# Editing a nanobody against a bacterial DUF6398 domain-containing protein

The target is a DUF6398 domain-containing protein from bacteria, and its sequence is: MPKRSSSLQVPKEMQARFQEITHLTDTFSQQSLHEEYAQLCRELTATLCRKRPSPLARGKAPTWACGIIHALGMVNFLFDASQTPHIAASQIWEYFDLSSSTMQAKSKQIRDLLGMYPMDPDWSIPSMIDKNPLIWMLEVNGLIIDVRQAPREIQEAAFRQGLIPYIPDPDQ

The binder is a nanobody, numbered here sequentially along its chain, and it starts as: DVQLVESGGGLVQPGGSLRLSCAASESAIRLVGMAWYRQGPGEQRELVAVITNDGSAEYADSVKGRFTISRDNAKNMVYLLMSNLRPEDTAVYYCNRPAGKPWGQGTQVTVSS

Backbone model:
Amino acid sequence: MPKRSSSLQVPKEMQARFQEITHLTDTFSQQSLHEEYAQLCRELTATLCRKRPSPLARGKAPTWACGIIHALGMVNFLFDASQTPHIAASQIWEYFDLSSSTMQAKSKQIRDLLGMYPMDPDWSIPSMIDKNPLIWMLEVNGLIIDVRQAPREIQEAAFRQGLIPYIPDPDQ
Amino acid sequence: DVQLVESGGGLVQPGGSLRLSCAASESAIRLVGMAWYRQGPGEQRELVAVITNDGSAEYADSVKGRFTISRDNAKNMVYLLMSNLRPEDTAVYYCNRPAGKPWGQGTQVTVSS
């Protein structure tokens, strides 16, 4: 399966909505998270805008921004104190002046629609996936190899067989 | 493609035990990490346990002390021994690699009196 598109393209009728929501998720990410979260929020927002019908066409932008951030937090273990970054879920719903139940319902709606789950490679922080040895180490005839350091031909073969989630960036 | 097939689910009373199995297709290349996930009724899929090919394991807090993940590399099998089962453990259980797609059909575990 190919990696989910990182496209930020949205239908013309959704452009203003996309900008409205991503302004909110960018601002929160810059204050409380980091740029990789901001980028994932933009990608998730664009993906939702491209749905037919788009769920983002209705409802309040802060409610959607809150749900988007929380959904990505669930995939990336944001609420686990052993993670970096880590925040409490209350920091999200309080920032947007919402209730816990409103945030969790919207987050669940998004996760259900896209089939998101913990460590989902389509919605994981790239640096987290890139650094996780469980994803890139393979055993070949009793030898552990790090596919990230293997020749490109081996990386491509592993990807075709579904053994790694994407072909590693050559600069990594 | 590597194929993963889950089995061993069933109906069990609270406090009971079940052992789930995950059979991997024969391959010259084996995954170092394997995981069990579960998805309860109306719930999102959640990570339950992870094991490496050397047997090192990690668990979700909700199952620590009750569940044991293990593997038999010679048979291409991964297991989940579930003890002291509770109604909230009711779910379809799936095995996969960490960050893996696609999903198998899973195996249903139902804990009810």

No laboratory affinity measurement supports anything said here about binding; the structures and the outcomes alike are computed predictions.

## P98V and A99I

Both substitutions fall in CDR3. In the starting design, the binder's Pro98 packs against the target's Met119, and its neighbor Ala99 rests on Pro121 and Ile135. The candidate puts a branched, greasy side chain at each position.

Binding by the P98V, A99I variant is predicted to trail that of the running best by a wide margin. The model finds no placement it trusts, so there are no new contacts to read. One possible reason is that valine lacks proline's rigid ring, which may help hold the loop in shape. The starting design remains the running best.

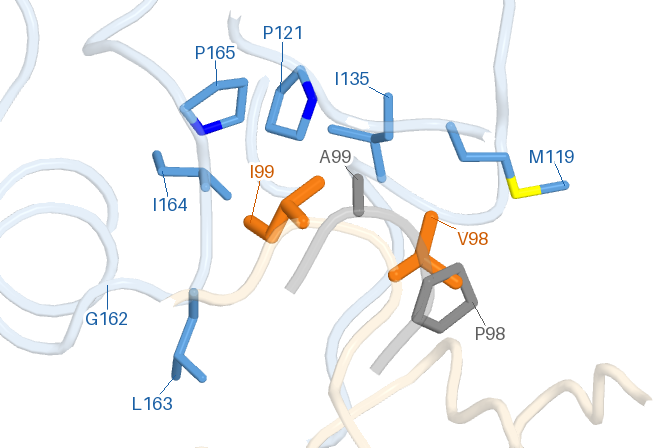
P98V and A99I in close-up, with the old side chains gray, the new ones orange and the target's residues blue, including Met119, Pro121 and Ile135. Here and below, any dashes link polar atoms that lie close in one sampled model; the description keeps to bonds found in a majority of the models.

## G33R and K101I

Gly33, in CDR1, only grazes the target's Leu134. Lys101, in CDR3, does more: it packs on Tyr117 and forms salt bridges with Asp120 and Asp122. This candidate adds a positive charge at 33 and removes one at 101.

The binder bearing G33R and K101I is predicted to stick to the target far worse than the running best. Again the model offers no reliable pose. Isoleucine cannot pair with the two aspartates, which probably hurts, but the bulky arginine arrives at the same time and the two effects can't be separated. Neither edit is kept.

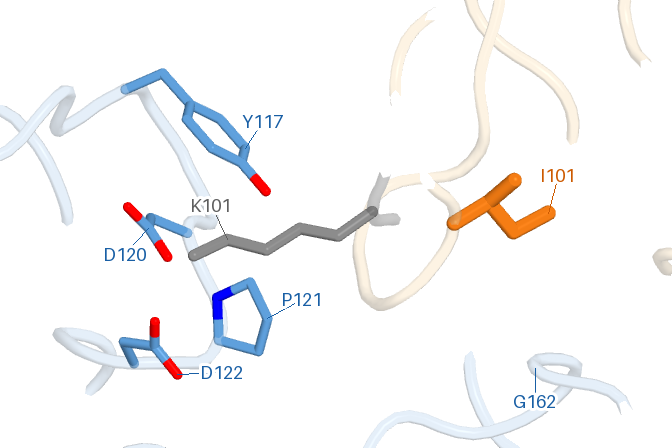
K101I laid onto the earlier design's pose, with the target's Tyr117, Asp120, Pro121 and Asp122 drawn.

## L31D and P98F

Leu31, in CDR1, packs on the target's Leu163, while Pro98 still sits against Met119. The candidate swaps the leucine for a charged aspartate and the proline for a large aromatic ring.

The way I see it, L31D with P98F is a heavy predicted loss for binding. No dependable pose emerges. A negative charge is a poor match for a leucine, which may be part of the story, though the change at 98 could matter just as much. The starting design carries on.

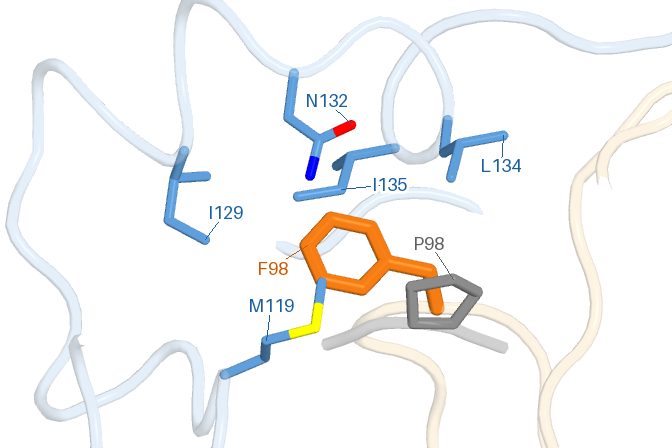
P98F laid onto the earlier design's pose, near the target's Met119, Leu134 and Ile135.

## N53D

Asn53, in CDR2, hydrogen-bonds to the target's Glu139. The substitution is nearly the same size but brings a negative charge.

N53D in the binder, when compared with the running best, produces roughly equivalent predicted binding. Asp53 now sits close to Glu139, a like charge that should be unfavorable. Elsewhere in the binder, Arg45 gains packing on Tyr117, Leu47 on Met119 and Lys101 on Pro121, which perhaps offsets the cost. With no clear advantage, N53D is not carried forward.

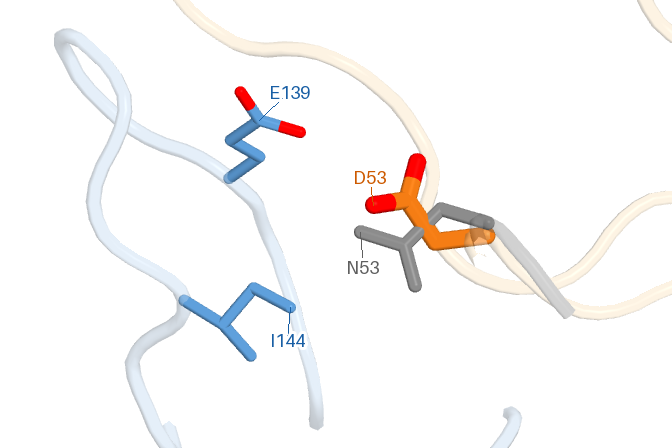
N53D in close-up, with the target's Glu139 and Ile144.

## P98N

Here Pro98 changes alone. Its contact is the same packing on the target's Met119, and the replacement is a polar, more flexible residue.

Binding by the P98N variant is predicted to fall far short of that of the running best. The pose is too uncertain to interpret. Asparagine gives up both the greasy surface facing Met119 and the stiffness of proline, and either loss could contribute. Pro98 stays.

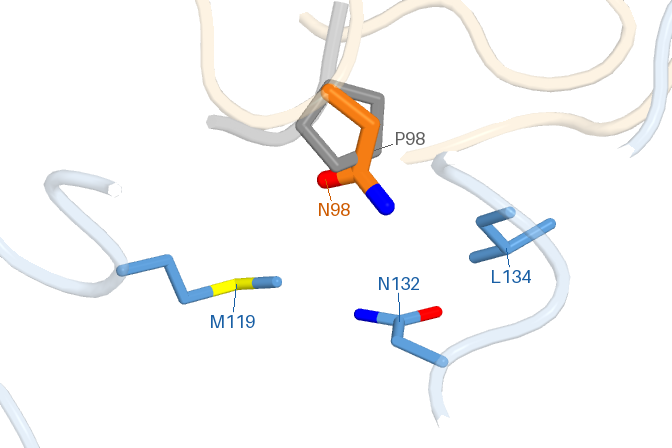
P98N in close-up, with the target's Met119, Asn132 and Leu134.

## G100I

Gly100, in CDR3, has no side chain to offer; its backbone hydrogen-bonds to the target's Tyr117. The substitution introduces a branched hydrophobic group.

The binder bearing G100I is predicted to stick to the target better than the running best. Ile100 packs on Ile164 and Pro165, replacing the glycine's hydrogen bond. The binder's Val2 also gains a backbone-to-backbone hydrogen bond with Gln161, Leu47 packs on Met119, and Lys101 on Pro121. The likely reason is simple: a greasy side chain now covers a greasy patch that glycine left bare. G100I is carried forward, and the design with it becomes the running best.

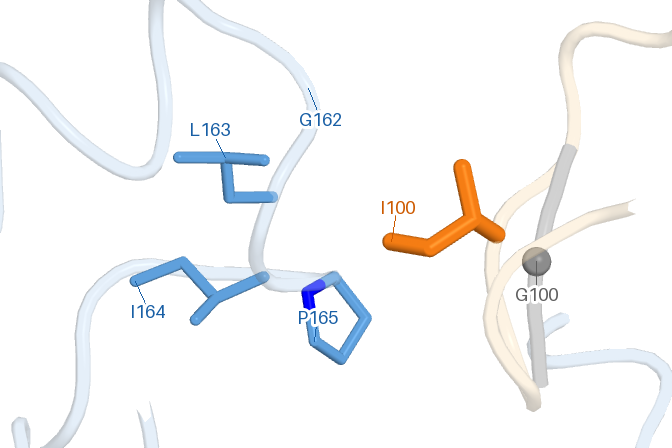
G100I in close-up, with the target's Gly162, Leu163, Ile164 and Pro165.

## R97H and P98S

In the new running best, Arg97 of CDR3 hydrogen-bonds to the backbone of the target's Ile135 and Leu163 and packs on Leu163. Pro98 packs on Met119 and Leu134. The candidate shortens the first side chain and makes the second small and polar.

The way I see it, R97H with P98S is a large predicted loss for binding. The model can't place the variant with confidence. Histidine has a shorter reach than arginine, and serine gives up proline's greasy, rigid ring, but the pair doesn't reveal which matters more. Both original residues stay.

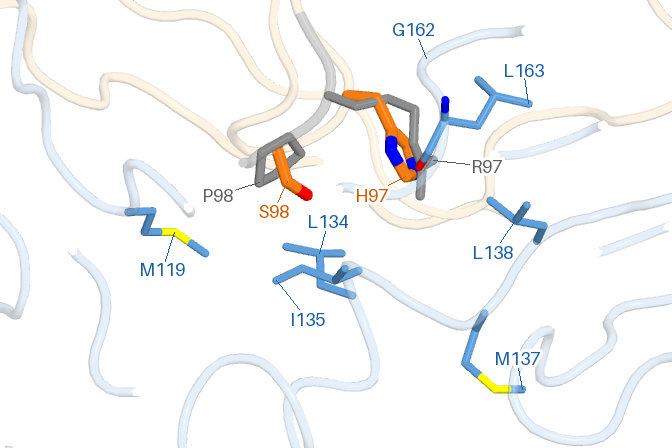
R97H and P98S in close-up, with the target's Met119, Leu134, Ile135 and Leu163 among the residues drawn.

## R97V and I100R

Arg97 keeps the contacts just described, and Ile100 packs on the target's Ile164 and Pro165. This candidate takes the charge away from 97 and places one at 100.

R97V with I100R in the binder, when compared with the running best, produces looser predicted binding. Val97 merely brushes Leu134 and Leu163. Arg100 hydrogen-bonds to the backbone of Gly162 but no longer packs on Ile164 and Pro165, while Ala99 picks up packing on Pro121. The new hydrogen bond apparently doesn't make up for what the two positions lose together. The G100I design remains the running best.

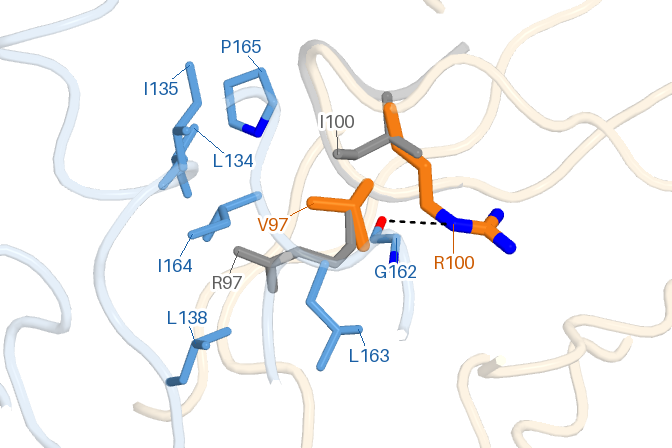
R97V and I100R in close-up, with the target's Leu134, Gly162, Leu163, Ile164 and Pro165 among the residues drawn.

## V50F

Val50, in CDR2, packs on the target's Leu134. Phenylalanine is also hydrophobic, but considerably larger.

Binding by the V50F variant is predicted to trail that of the running best. Phe50 still packs on Leu134, and the binder's Ala28 gains a backbone-to-backbone hydrogen bond with Asn141. However, Leu47 loses its packing on Met119 and Arg97 loses its packing on Leu163. The extra bulk may be disturbing neighboring contacts without adding a new partner of its own. Val50 is retained.

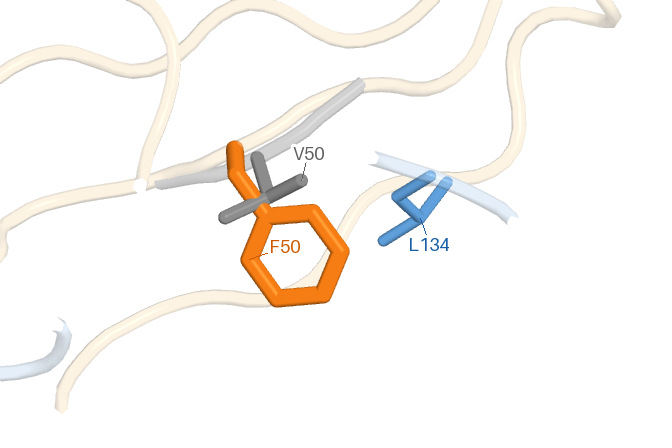
V50F in close-up, with the target's Leu134.

## T52I

Thr52, also in CDR2, has only slight contact with the target's Leu134. The substitution exchanges a small, partly polar side chain for a greasier one.

The binder bearing T52I is predicted to stick to the target worse than the running best. Ile52 does pack on Leu134, and Lys101 gains packing on Tyr117, yet Leu47 gives up its contacts with Phe77 and Met119. Better local packing seems not to pay for that loss, though the contacts alone don't settle the matter. Thr52 stays.

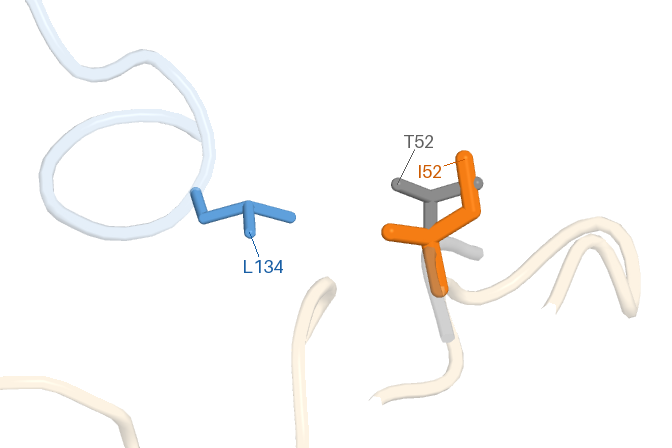
T52I in close-up, with the target's Leu134.

## P98F

This substitution appeared earlier alongside L31D; now it stands alone. Pro98 packs on the target's Met119 and Leu134, and phenylalanine would keep the position hydrophobic while enlarging it.

The way I see it, P98F is a severe predicted loss for binding. No trustworthy pose comes out. Because phenylalanine is amply greasy, hydrophobicity alone seems not to be enough here; proline's rigidity is a plausible missing ingredient. The running best is unchanged.

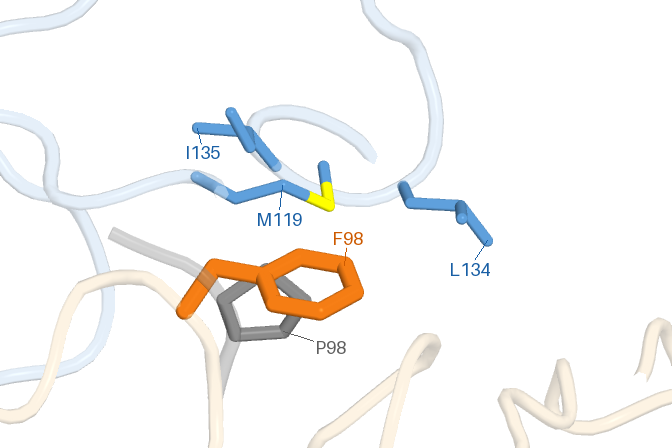
P98F in close-up, with the target's Met119, Leu134 and Ile135.

## L31Y

Leu31 packs on the target's Leu163. Tyrosine is larger and aromatic, and carries a polar hydroxyl.

L31Y in the binder, when compared with the running best, produces much looser predicted binding. Tyr31 still packs on Leu163, but Arg97 no longer does. Tyrosine's bulk may crowd the arginine, although the listed contacts hardly explain so large a drop. Leu31 stays.

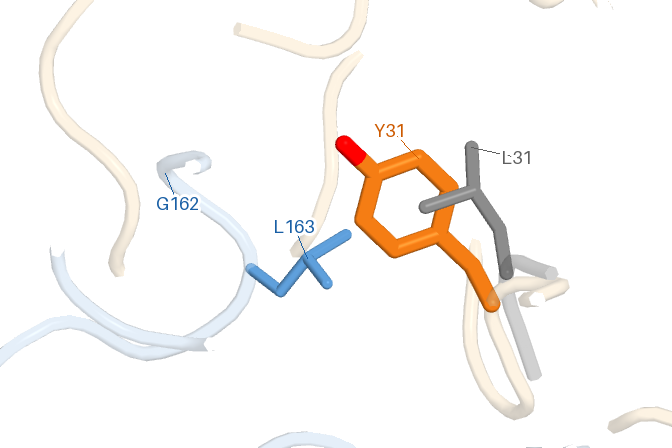
L31Y in close-up, with the target's Gly162 and Leu163.

## A28S and P98L

Ala28, in CDR1, lightly touches the target's Glu139, Val140 and Asn141. Pro98 packs on Met119 and Leu134. The candidate adds a small hydroxyl at 28 and a flexible hydrophobic chain at 98.

Binding by the A28S, P98L variant is predicted to trail that of the running best by a long way. The model settles on no convincing pose. Leucine keeps the greasy character but not the ring, which again fits a need for proline's stiffness, though A28S may contribute. Neither substitution is adopted.

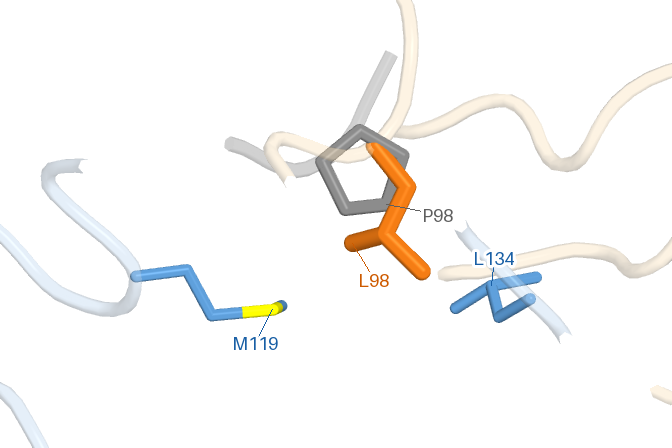
P98L laid onto the earlier design's pose, with the target's Met119 and Leu134.

## A99Y and I100F

Two neighbors in CDR3 change together. Ala99 packs on the target's Ile135 and Pro165, and Ile100 on Ile164 and Pro165. Both become large aromatics.

The binder bearing A99Y and I100F is predicted to stick to the target far better than the running best. Tyr99 packs on Met119, Ser124, Ile129 and Ile135, and makes a backbone-to-backbone hydrogen bond with Met119. Phe100 packs on Ile135, Leu163, Ile164 and Pro165. Lys101 loses its salt bridge with Asp120. The broad aromatic surfaces probably cover more of this hydrophobic region, but the credit belongs to the pair. Both edits are carried forward in a new running best.

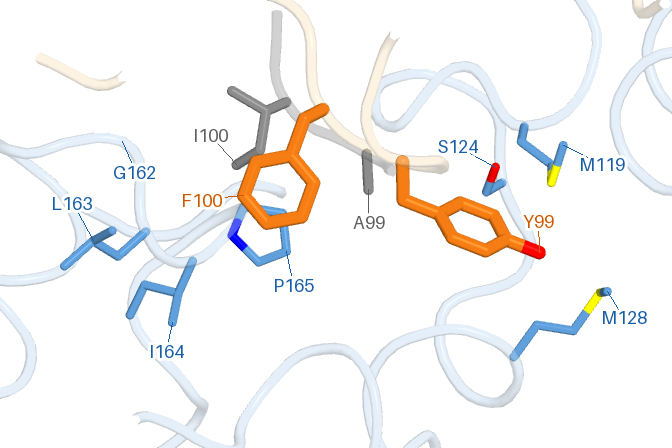
A99Y and I100F in close-up, with the target's Met119, Ser124, Leu163, Ile164 and Pro165 among the residues drawn.

## R97F and F100M

Arg97 now hydrogen-bonds to the backbone of the target's Leu163, and Phe100 has the four hydrophobic partners just named. The candidate makes 97 aromatic and 100 flexible and unbranched.

The way I see it, R97F with F100M is a very large predicted loss for binding. There is no reliable pose to examine. Phenylalanine cannot replace the arginine's side-chain hydrogen bond, a probable cost, but the share due to methionine is unknown. The running best stands.

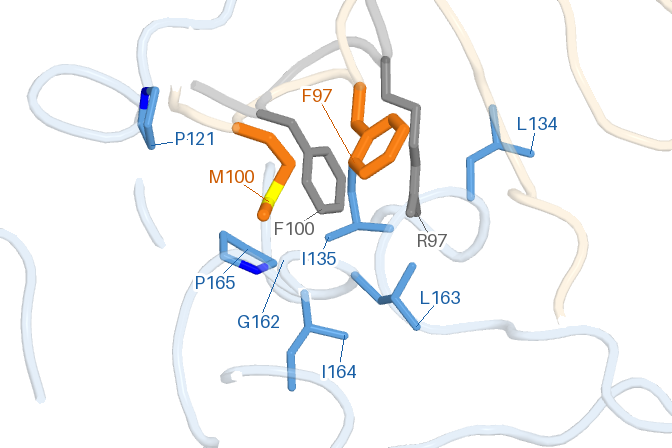
R97F and F100M in close-up, with the target's Ile135, Leu163, Ile164 and Pro165 among the residues drawn.

## F100H

Only Phe100 changes, from its packing on the target's Ile135, Leu163, Ile164 and Pro165 to a smaller, more polar ring.

F100H in the binder, when compared with the running best, produces far looser predicted binding. His100 makes only faint contact with Tyr117, Pro121 and Gly162. Arg30 gains packing on Glu139, Thr52 packs on Leu134, and Arg97 hydrogen-bonds to the backbone of Leu134, but none of this rescues the candidate. Histidine's polarity probably suits the greasy pocket poorly. Phe100 stays.

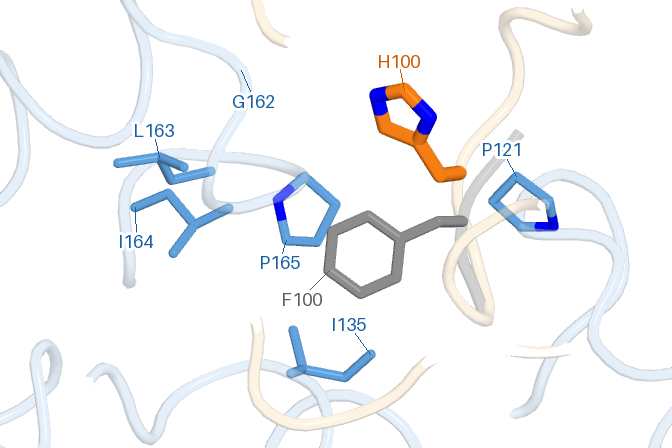
F100H in close-up, with the target's Ile135, Leu163, Ile164 and Pro165 among the residues drawn.

## N53S and Y99A

Asn53 now barely meets the target's Leu134. Tyr99 has its backbone hydrogen bond with Met119 and its packing on Met119, Ser124, Ile129 and Ile135. Both side chains are cut down.

Binding by the N53S, Y99A variant is predicted to trail that of the running best. Ala99 keeps only Ile135, and Ser53 skims Met137 and Ile144. Phe100 trades its packing on Ile135 for Gly162, while Val32 gains Glu139 and Thr52 gains Leu134. Losing the tyrosine's broad surface is the likelier cause, though N53S is not ruled out. The running best is kept.

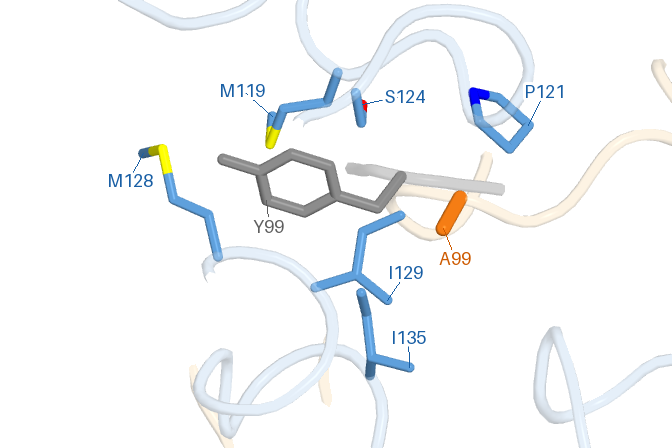
Y99A in close-up, with the target's Met119, Ser124, Ile129 and Ile135 among the residues drawn.

## The overall best

The best design overall is the one carrying A99Y and I100F. Relative to the start, it differs by Tyr99 and Phe100 in place of Ala99 and Gly100, and its predicted binding is far better. Its sequence is: DVQLVESGGGLVQPGGSLRLSCAASESAIRLVGMAWYRQGPGEQRELVAVITNDGSAEYADSVKGRFTISRDNAKNMVYLLMSNLRPEDTAVYYCNRPYFKPWGQGTQVTVSS

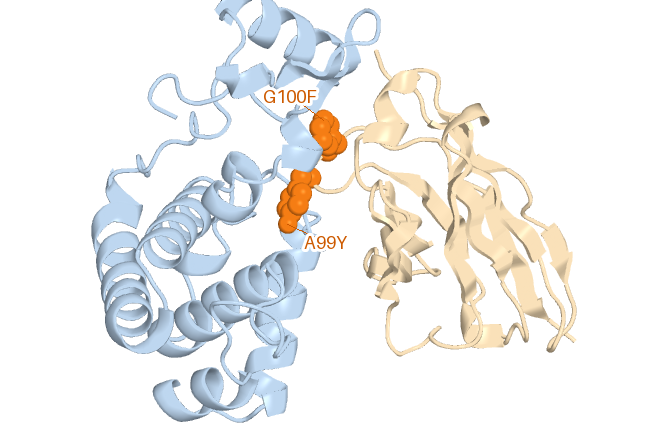
The whole final complex, with the target pale blue, the binder pale orange and the side chains that differ from the start as orange spheres.

## What this target wants from a binder

The predictions favor a CDR3 that presents hydrophobic bulk. Position 100 wants a large greasy side chain against the target's Leu163, Ile164 and Pro165: isoleucine improves on glycine, and histidine in place of phenylalanine is heavily penalized. Position 99 seems to favor tyrosine beside Met119 and Ile135, although its changes always came with others.

Position 98 is best left as proline. Asparagine and phenylalanine fail there alone, and valine, serine and leucine fail in combinations. Arg97 looks worth keeping for its hydrogen bonds to the target's backbone, but every change there had a partner.

Around this core, Leu31 suits a modest hydrophobic side chain; tyrosine alone is costly. Val50 and Thr52 are better not enlarged, while position 53 tolerates aspartate without gaining from it. Charge and polarity belong at the rim, where the final model pairs Arg30 with Glu139, Lys101 with Asp122, and Gln44 with Arg111 and Asp112. Above all, the predictions advise against polar groups in the greasy pocket, and against extra bulk where neighboring contacts are already in place.